Side-chain swaps in a minibinder for a DUF393 protein

The target is a DUF393 domain-containing protein from Thermoleophilia: MANLDDRPVVLYDRDCGFCRWSLSKLLAWDRRGRLRPVALQDPEADRLLVGMGEEERMGSWHLAEPGGEVRSAGAAFEPLLRELPGGRPLSWIAARAPRLTERAYRLVSGNRTPIGKRLSERAKVRADARIAERARG

The starting design is an 81-residue minibinder: SLRDFLIEVVKFFKEHKMFSPFGLAATILAAIAIAPSDETVMKLFEIFVNVLDILDDPDNPDKYKEVKEELDKLEKILKNM

Co-folded model of the target and the binder:
């Protein structure tokens, strides 16, 4: 099994400021600390995403569930939202509107560089601190 | 209409100073869901980002004022849709 931890793993692009910001907000919503962040550039990501080509691996965020299932991009939001406090109604909606969910993801992710440039350094520092804390715990 | 409902929700949040992170985020995401163009979606997403950062900043003494400014932008966008 690729994911041997009992916690879902969120795989993100460490070199993307917007991606780090987005993950930090997700981790703040995850009050119980169920999600474990792992950078796509981390050697652990090689093991978690075994069998995934480099283009697919680096092309989006991924969720690696306990037991080894991996969901990517828009398809990962349903299981992600099920893990979050109060997220089950949103998970139910995402399950019923998969094309809308994917379209929204692609629009936002396609603009992540300009969005990231507008983020203050203070916001990025807070994001990185939260990610580092949750990666250990 | 959903647009008119969201306008009234935004006015309610501003008037009663009820700045719940979940409530504000849900309102902005709903506005994104009905936006008529990718340009409008990106403007709304920028408001979403700003509101979340304002509320998440423990050292900002002016959170209410700054959130209100973002909600003013949101209301204007909704009225022009």
């Amino acid at each position: 099994m690729a994911n041997l931890d009992d916690r879902p793993v969120v795989l993100y692009d460490r070199d993307c400021g917007f991606c780090r910001w987005s993950l930090s907000k997700l981790l703040a919503w995850d009050r119980r600390g169920r999600l474990r962040p792992v950078a796509l550039q981390d050697p652990e990501a090689d093991r978690l995403l075994v069998g995934m080509g480099e283009e697919e691996r680096m092309g989006s965020w991924h969720l690696a569930e306990p037991g080894g299932e991996v969901r990517s991009a828009g398809a990962a939001f349903e299981p992600l939202l099920r893990e979050l406090p109060g997220g089950r109604p949103l998970s139910w909606i995402a399950a019923r509107a998969p094309r809308l969910t994917e379209r929204a993801y692609r629009l936002v992710s396609g603009n992540r560089t300009p969005i990231g440039k507008r983020l203050s350094e203070r916001a990025k520092v807070r994001a990185d601190a939260r990610i580092a804390e949750r990666a250990r715990g | 209409s959903l647009r008119d409902f969201l306008i009234e929700v935004v006015k309610f949040f501003k008037e009663h100073k009820m700045f719940s992170p979940f409530g504000l985020a849900a309102t902005i995401l709903a506005a994104i869901a009905i936006a008529p163009s990718d340009e409008t979606v990106m403007k709304l997403f920028e408001i979403f980002v700003n509101v979340l950062d304002i509320l998440d900043d423990p050292d900002n003494p002016d959170k209410y004022k700054e959130v209100k400014e973002e909600l003013d932008k949101l209301e204007k966008i909704l009225k022009n849709m």

The site is mostly helical, combining hydrophobic target residues such as W21, W29, L100, L107, V108 and I115 with the positively charged K25, R118, R122, R126 and R130. The starting binder meets it through its third helix and the loop that follows. All structures and binding effects described here are computed, and none has been measured.

What happens with E46D, which shortens an acidic side chain on the binder's third helix? It is predicted to improve binding greatly. Both glutamate and aspartate form a salt bridge with the target's R118, so the visible differences lie elsewhere. Binder L2 and A33 gain contact with target L100, and binder I32 with target L107, while binder D38 and V41 lose their contacts. The shorter bridge may let the binder settle differently, bringing its first two helices into play. E46D is carried forward.

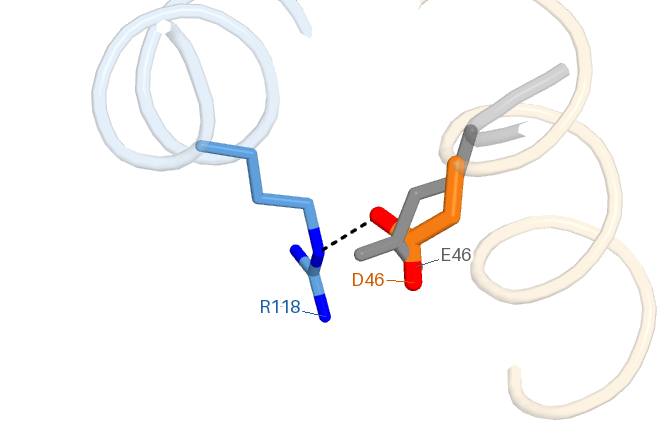
E46D, with the old side chain in gray, the new one in orange and the target's R118 in blue. Throughout, dashed lines are the polar contacts of just the one model drawn; the text follows the consensus of the predictions, so the two can differ.

How does the reverse exchange fare at the end of that helix, as D56E? This candidate is a far poorer predicted binder than the best design so far. D56 rests against the target's K25 and forms salt bridges with K25, R126 and R130. Glutamate keeps the bridges to K25 and R130 but loses R126 and the close packing, which suggests that length matters here as well as charge.

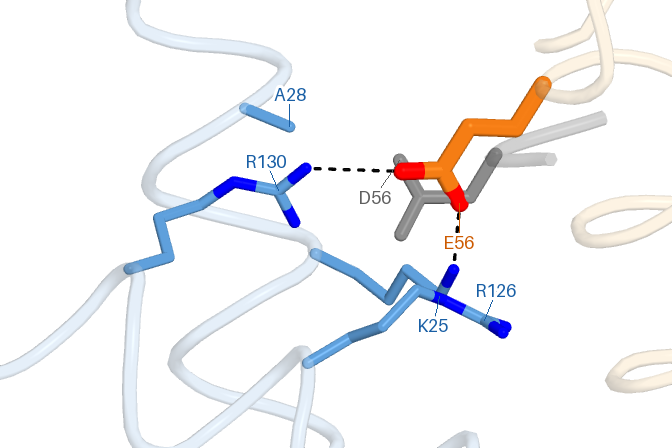
D56E beside target residues K25, A28, R126 and R130.

What does D53Y, also on the third helix, do? It is predicted to impair binding severely. The aspartate lies against the target's W21, hydrogen-bonds to it and pairs with target K25. With tyrosine, the complex cannot be modelled reliably, so its contacts are unknown. A bulky, neutral ring is probably a poor substitute for a small acid beside a lysine.

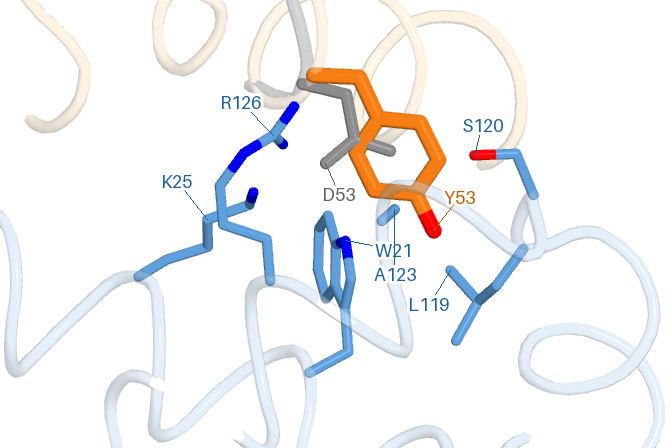
D53Y laid onto the earlier design's pose, near target W21, K25, L119, A123 and R126.

And A30K, which puts a positive charge on the second helix? Predicted binding is much poorer. The alanine only grazes the target's L100, and the lysine finds no lasting partner. The binder shifts, separating its L2, A26 and I32 from target L100, L90 and L107 respectively, while its third helix moves onto L107. A long, charged side chain may be hard to accommodate beside this hydrophobic patch.

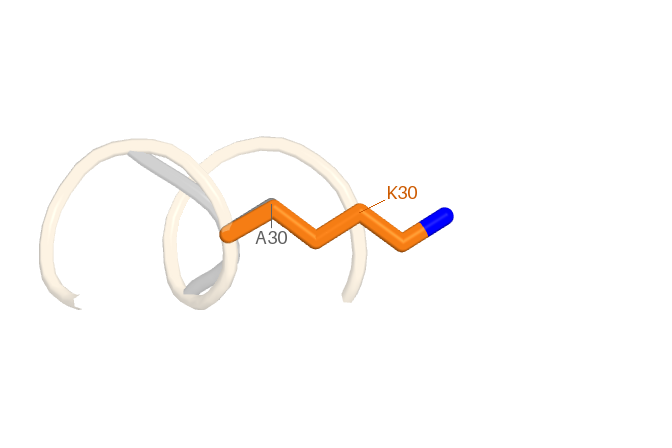
A30K, with the old binder laid onto the new pose and no target residue near enough to draw.

What comes of M42V on the third helix? The swap is predicted to impair binding sharply. Methionine lies along the target's R118, whereas valine touches target N111. The binder's second helix also rearranges: A26 leaves target L90, A33 leaves target R103, and I32 trades target L107 for V108. Valine's shorter reach or its weaker preference for helices could be responsible.

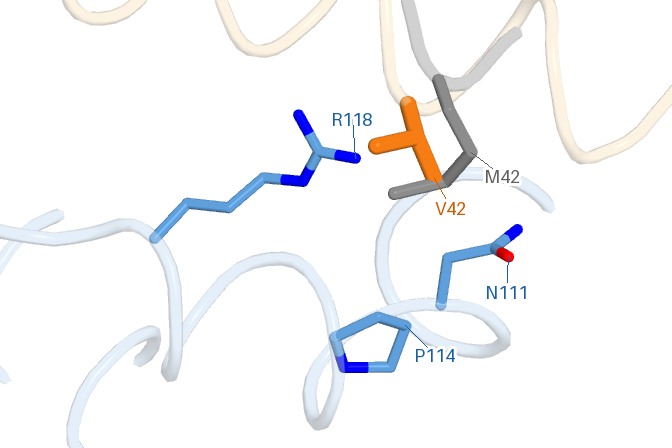
M42V with target residues N111, P114 and R118.

Does I32V, on the second helix, change anything? Predicted binding stays about the same. Valine is one carbon smaller than isoleucine but still hydrophobic, and it sits against the target's L107 as isoleucine does. That carbon appears dispensable, though the best design so far keeps I32.

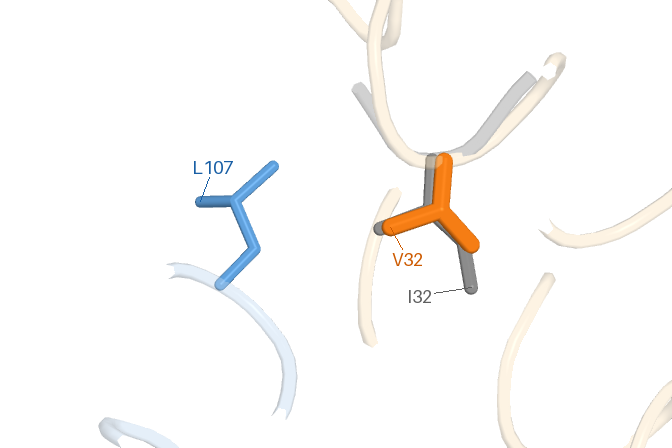
I32V next to the target's L107.

What about I32T at the same position? It makes a much poorer predicted binder. Threonine gives up target L107 and holds no stable contact of its own. Binder L2 and A33 come away from target L100, and binder A26 from target L90, although the binder's V41 and M42 gain contacts. Since threonine is about the size of the tolerated valine, its polar hydroxyl is the likely difficulty.

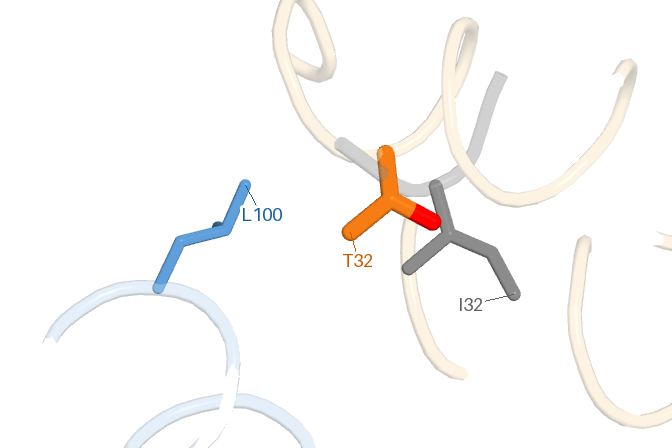
I32T and the target's L100, with the old binder laid onto the new pose.

How does the third helix take D53E? Binding is predicted to be essentially unchanged. Glutamate preserves the hydrogen bond to target W21 and the salt bridge to target K25. It loses the packing against W21 but reaches the target's A123 and forms a bridge with R126. Either acid seems able to supply what matters here, and D53 stays.

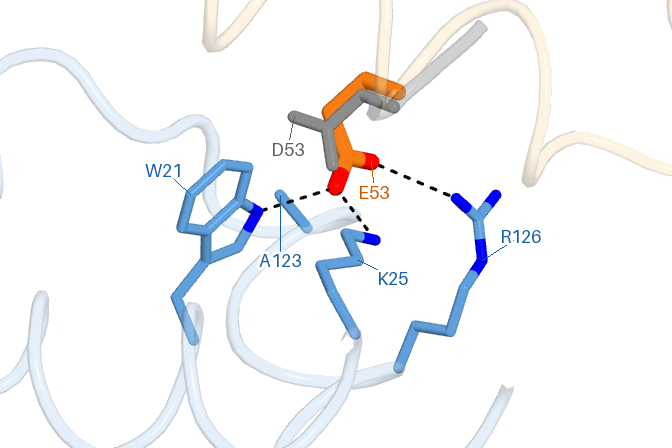
D53E among target residues W21, K25, A123 and R126.

What follows from I32W on the second helix? It is predicted to impair binding heavily. Tryptophan meets the target's A104 in place of L107, and the binder moves. Its D38 and V41 regain their starting contacts, while its L2, A26 and A33 part from the target's L100 and L90. Taken with valine and threonine, this suggests that position 32 needs both hydrophobicity and modest size.

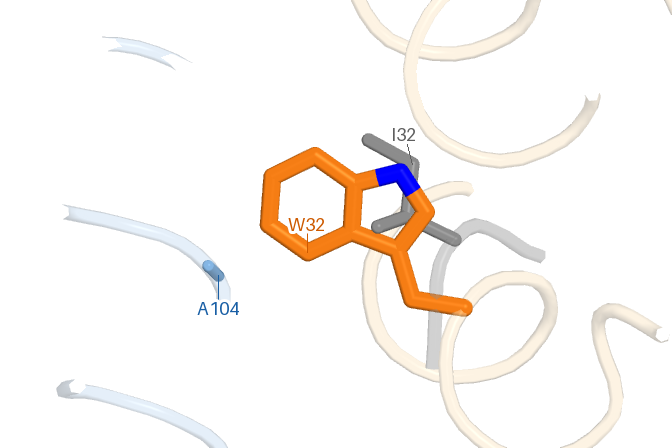
I32W and the target's A104, with the old binder laid onto the new pose.

How does L52Y on the third helix compare with the best design so far? It is a far poorer predicted binder. Leucine nestles against the target's W21 and K25. The tyrosine candidate yields no dependable arrangement of the two proteins, so it is only an inference that the larger, more polar ring fits this spot badly.

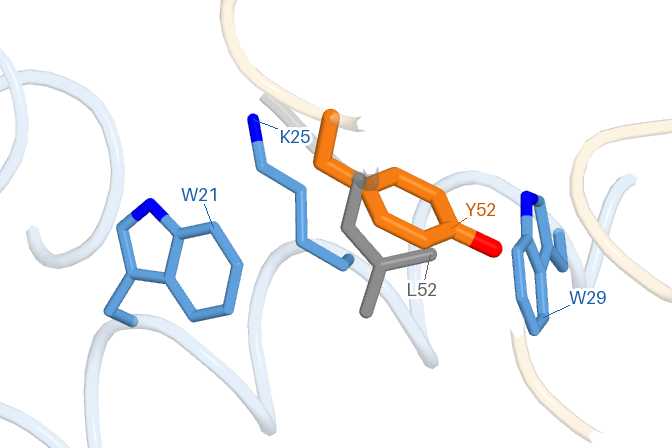
L52Y with target residues W21, K25 and W29.

And if that leucine becomes its isomer, in L52I? This swap is predicted to impair binding greatly. Isoleucine still touches target W21 and K25, and the only contact lost is between binder A26 and target L90. The contacts do little to explain so large an effect, though branching next to the backbone may alter the fit.

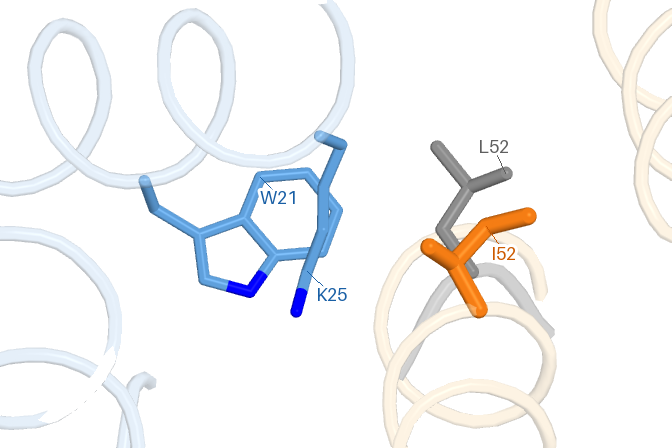
L52I beside the target's W21 and K25.

What is the effect of F22P on the second helix? The candidate is a much better predicted binder. Phenylalanine touches the target's W29, G86 and L90. Proline keeps only W29, while binder M42 gains target N111. The contacts alone do not account for the gain, but proline restricts the backbone and may steady this part of the binder while offering W29 a compact surface. F22P joins E46D in the best design so far.

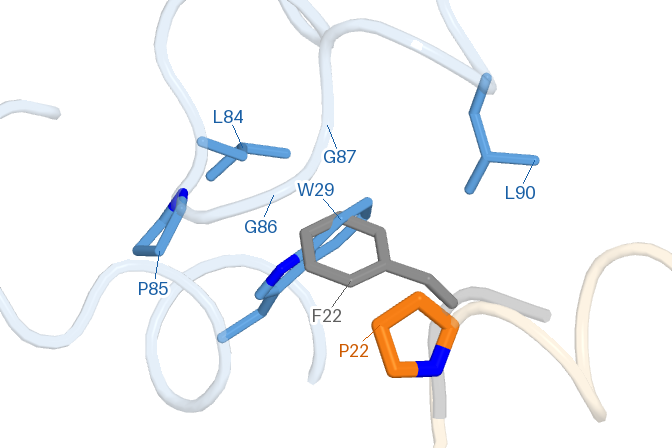
F22P with target W29, L90 and the stretch from L84 to G87.

Where does L52W, on the third helix, leave this updated design? Predicted binding is far poorer. Tryptophan contacts the same target residues as leucine, W21 and K25, so no missing partner explains it. With tyrosine and isoleucine also faring badly, leucine's particular shape seems to count for more than hydrophobicity alone.

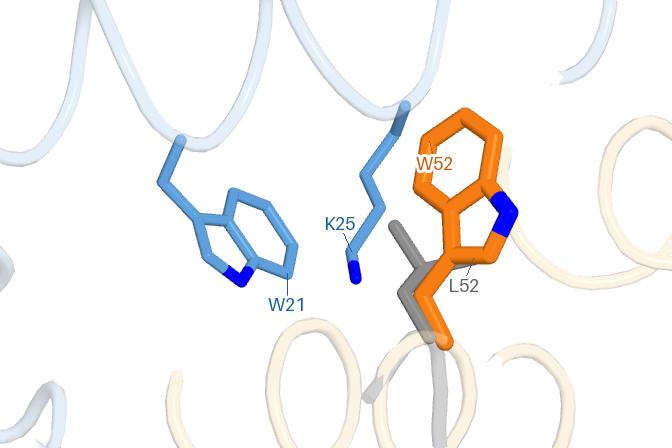
L52W alongside target W21 and K25.

Does removing a charge from the third helix with D38Q matter? It makes no appreciable difference to predicted binding. In the best design so far, D38 has no persistent contact with the target, and glutamine adds a hydrogen bond to target N111. Such a bond may do little more than replace bonds to water. The swap is not kept.

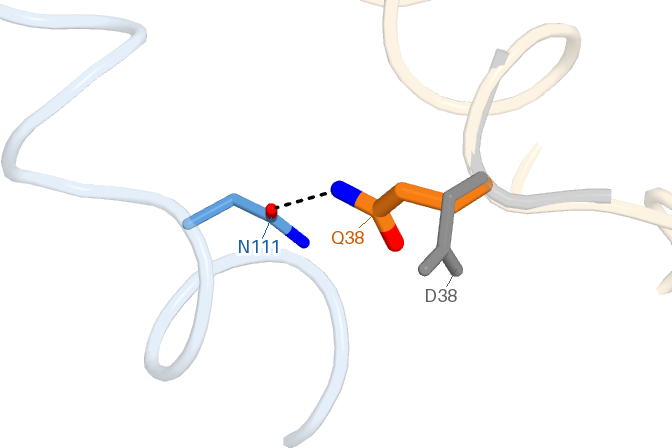
D38Q near the target's N111.

What does F48L bring to the third helix? The candidate is about as good a predicted binder as the best design so far. Phenylalanine leans on the target's W21, which leucine only brushes. That contact apparently contributes little, in contrast to the sensitivity of nearby binder L52. F48 remains.

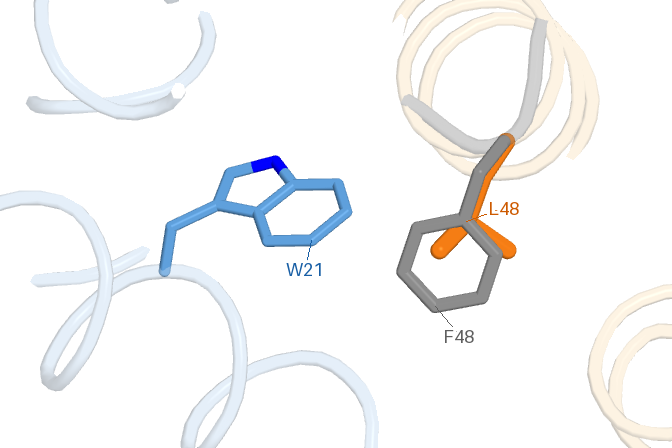
F48L next to the target's W21.

What happens when D56Y places a ring at the end of the third helix? It is predicted to impair binding strongly. Tyrosine lies against the target's K25 and A28 but cannot make the salt bridges that aspartate forms in this design with target K25 and R130. The added packing seems not to repay the lost charge pairing.

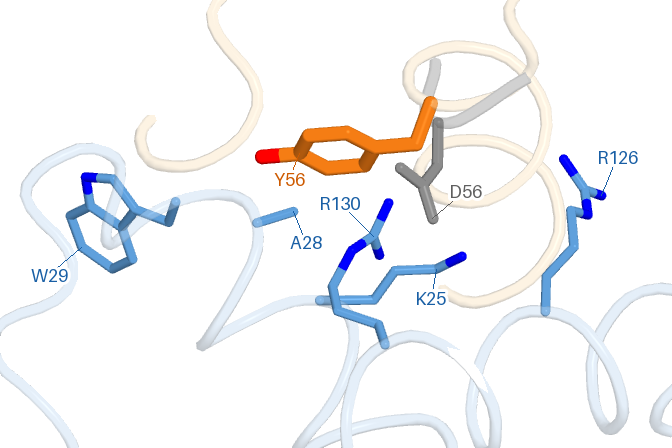
D56Y among target residues K25, A28, W29, R126 and R130.

How does F45L, in the middle of the third helix, turn out? It is predicted to improve binding. Phenylalanine contacts the target's L107, V108, N111 and I115, and leucine retains all but L107. Around it, binder V41 picks up target L107, binder I32 reaches target V108, and binder V49 meets target I115. The smaller side chain may let its neighbours close in on the hydrophobic surface. F45L is carried forward.

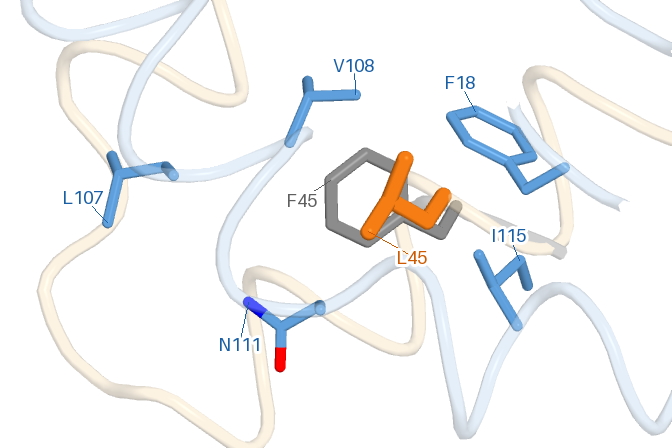
F45L with target residues F18, L107, V108, N111 and I115.

And what of D56W at the end of that helix? It gives a poorer predicted binder. In the best design so far, the aspartate forms salt bridges with the target's K25, R126 and R130. Tryptophan exchanges these for packing against target K25, A28 and W29. As with glutamate and tyrosine, the result suggests that a short acid best suits this positive cluster, and D56 stays.

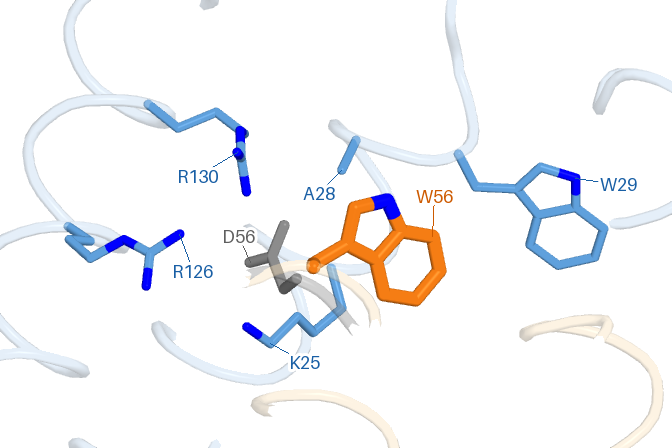
D56W beside target residues K25, A28, W29, R126 and R130.

The best design overall carries F22P, F45L and E46D and is a far better predicted binder than the start: SLRDFLIEVVKFFKEHKMFSPPGLAATILAAIAIAPSDETVMKLLDIFVNVLDILDDPDNPDKYKEVKEELDKLEKILKNM

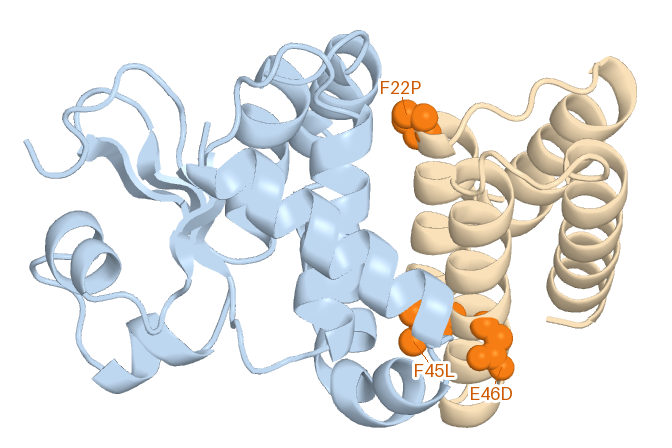
The whole final complex, with the target in pale blue, the binder in pale orange and the side chains changed by F22P, F45L and E46D as orange spheres.

What, then, does this target want from a binder? The predictions favor a hydrophobic face of moderately sized side chains. On the binder's third helix, V41, M42, L45 and V49 cover the target's surface around L107, V108 and I115, with leucine preferred to phenylalanine at 45 and methionine to valine at 42. Binder position 52 favors leucine against target W21 and K25. On the second helix, the predictions favor proline at 22 against target W29, isoleucine or valine at 32 against target L107, and alanine over lysine at 30.

They also favor acids facing the target's positive charges: binder D46 with target R118, aspartate or glutamate at 53 with target K25 and W21, and binder D56 with target K25, R126 and R130. The binder's D57 and D59 pair with target R122, though neither is varied here, while positions 38 and 48 tolerate the swaps tried. The changes to avoid, by these predictions, are aromatic rings at binder positions 32, 52, 53 and 56, a polar side chain at 32, isoleucine at 52, and the longer acid at 46 or 56.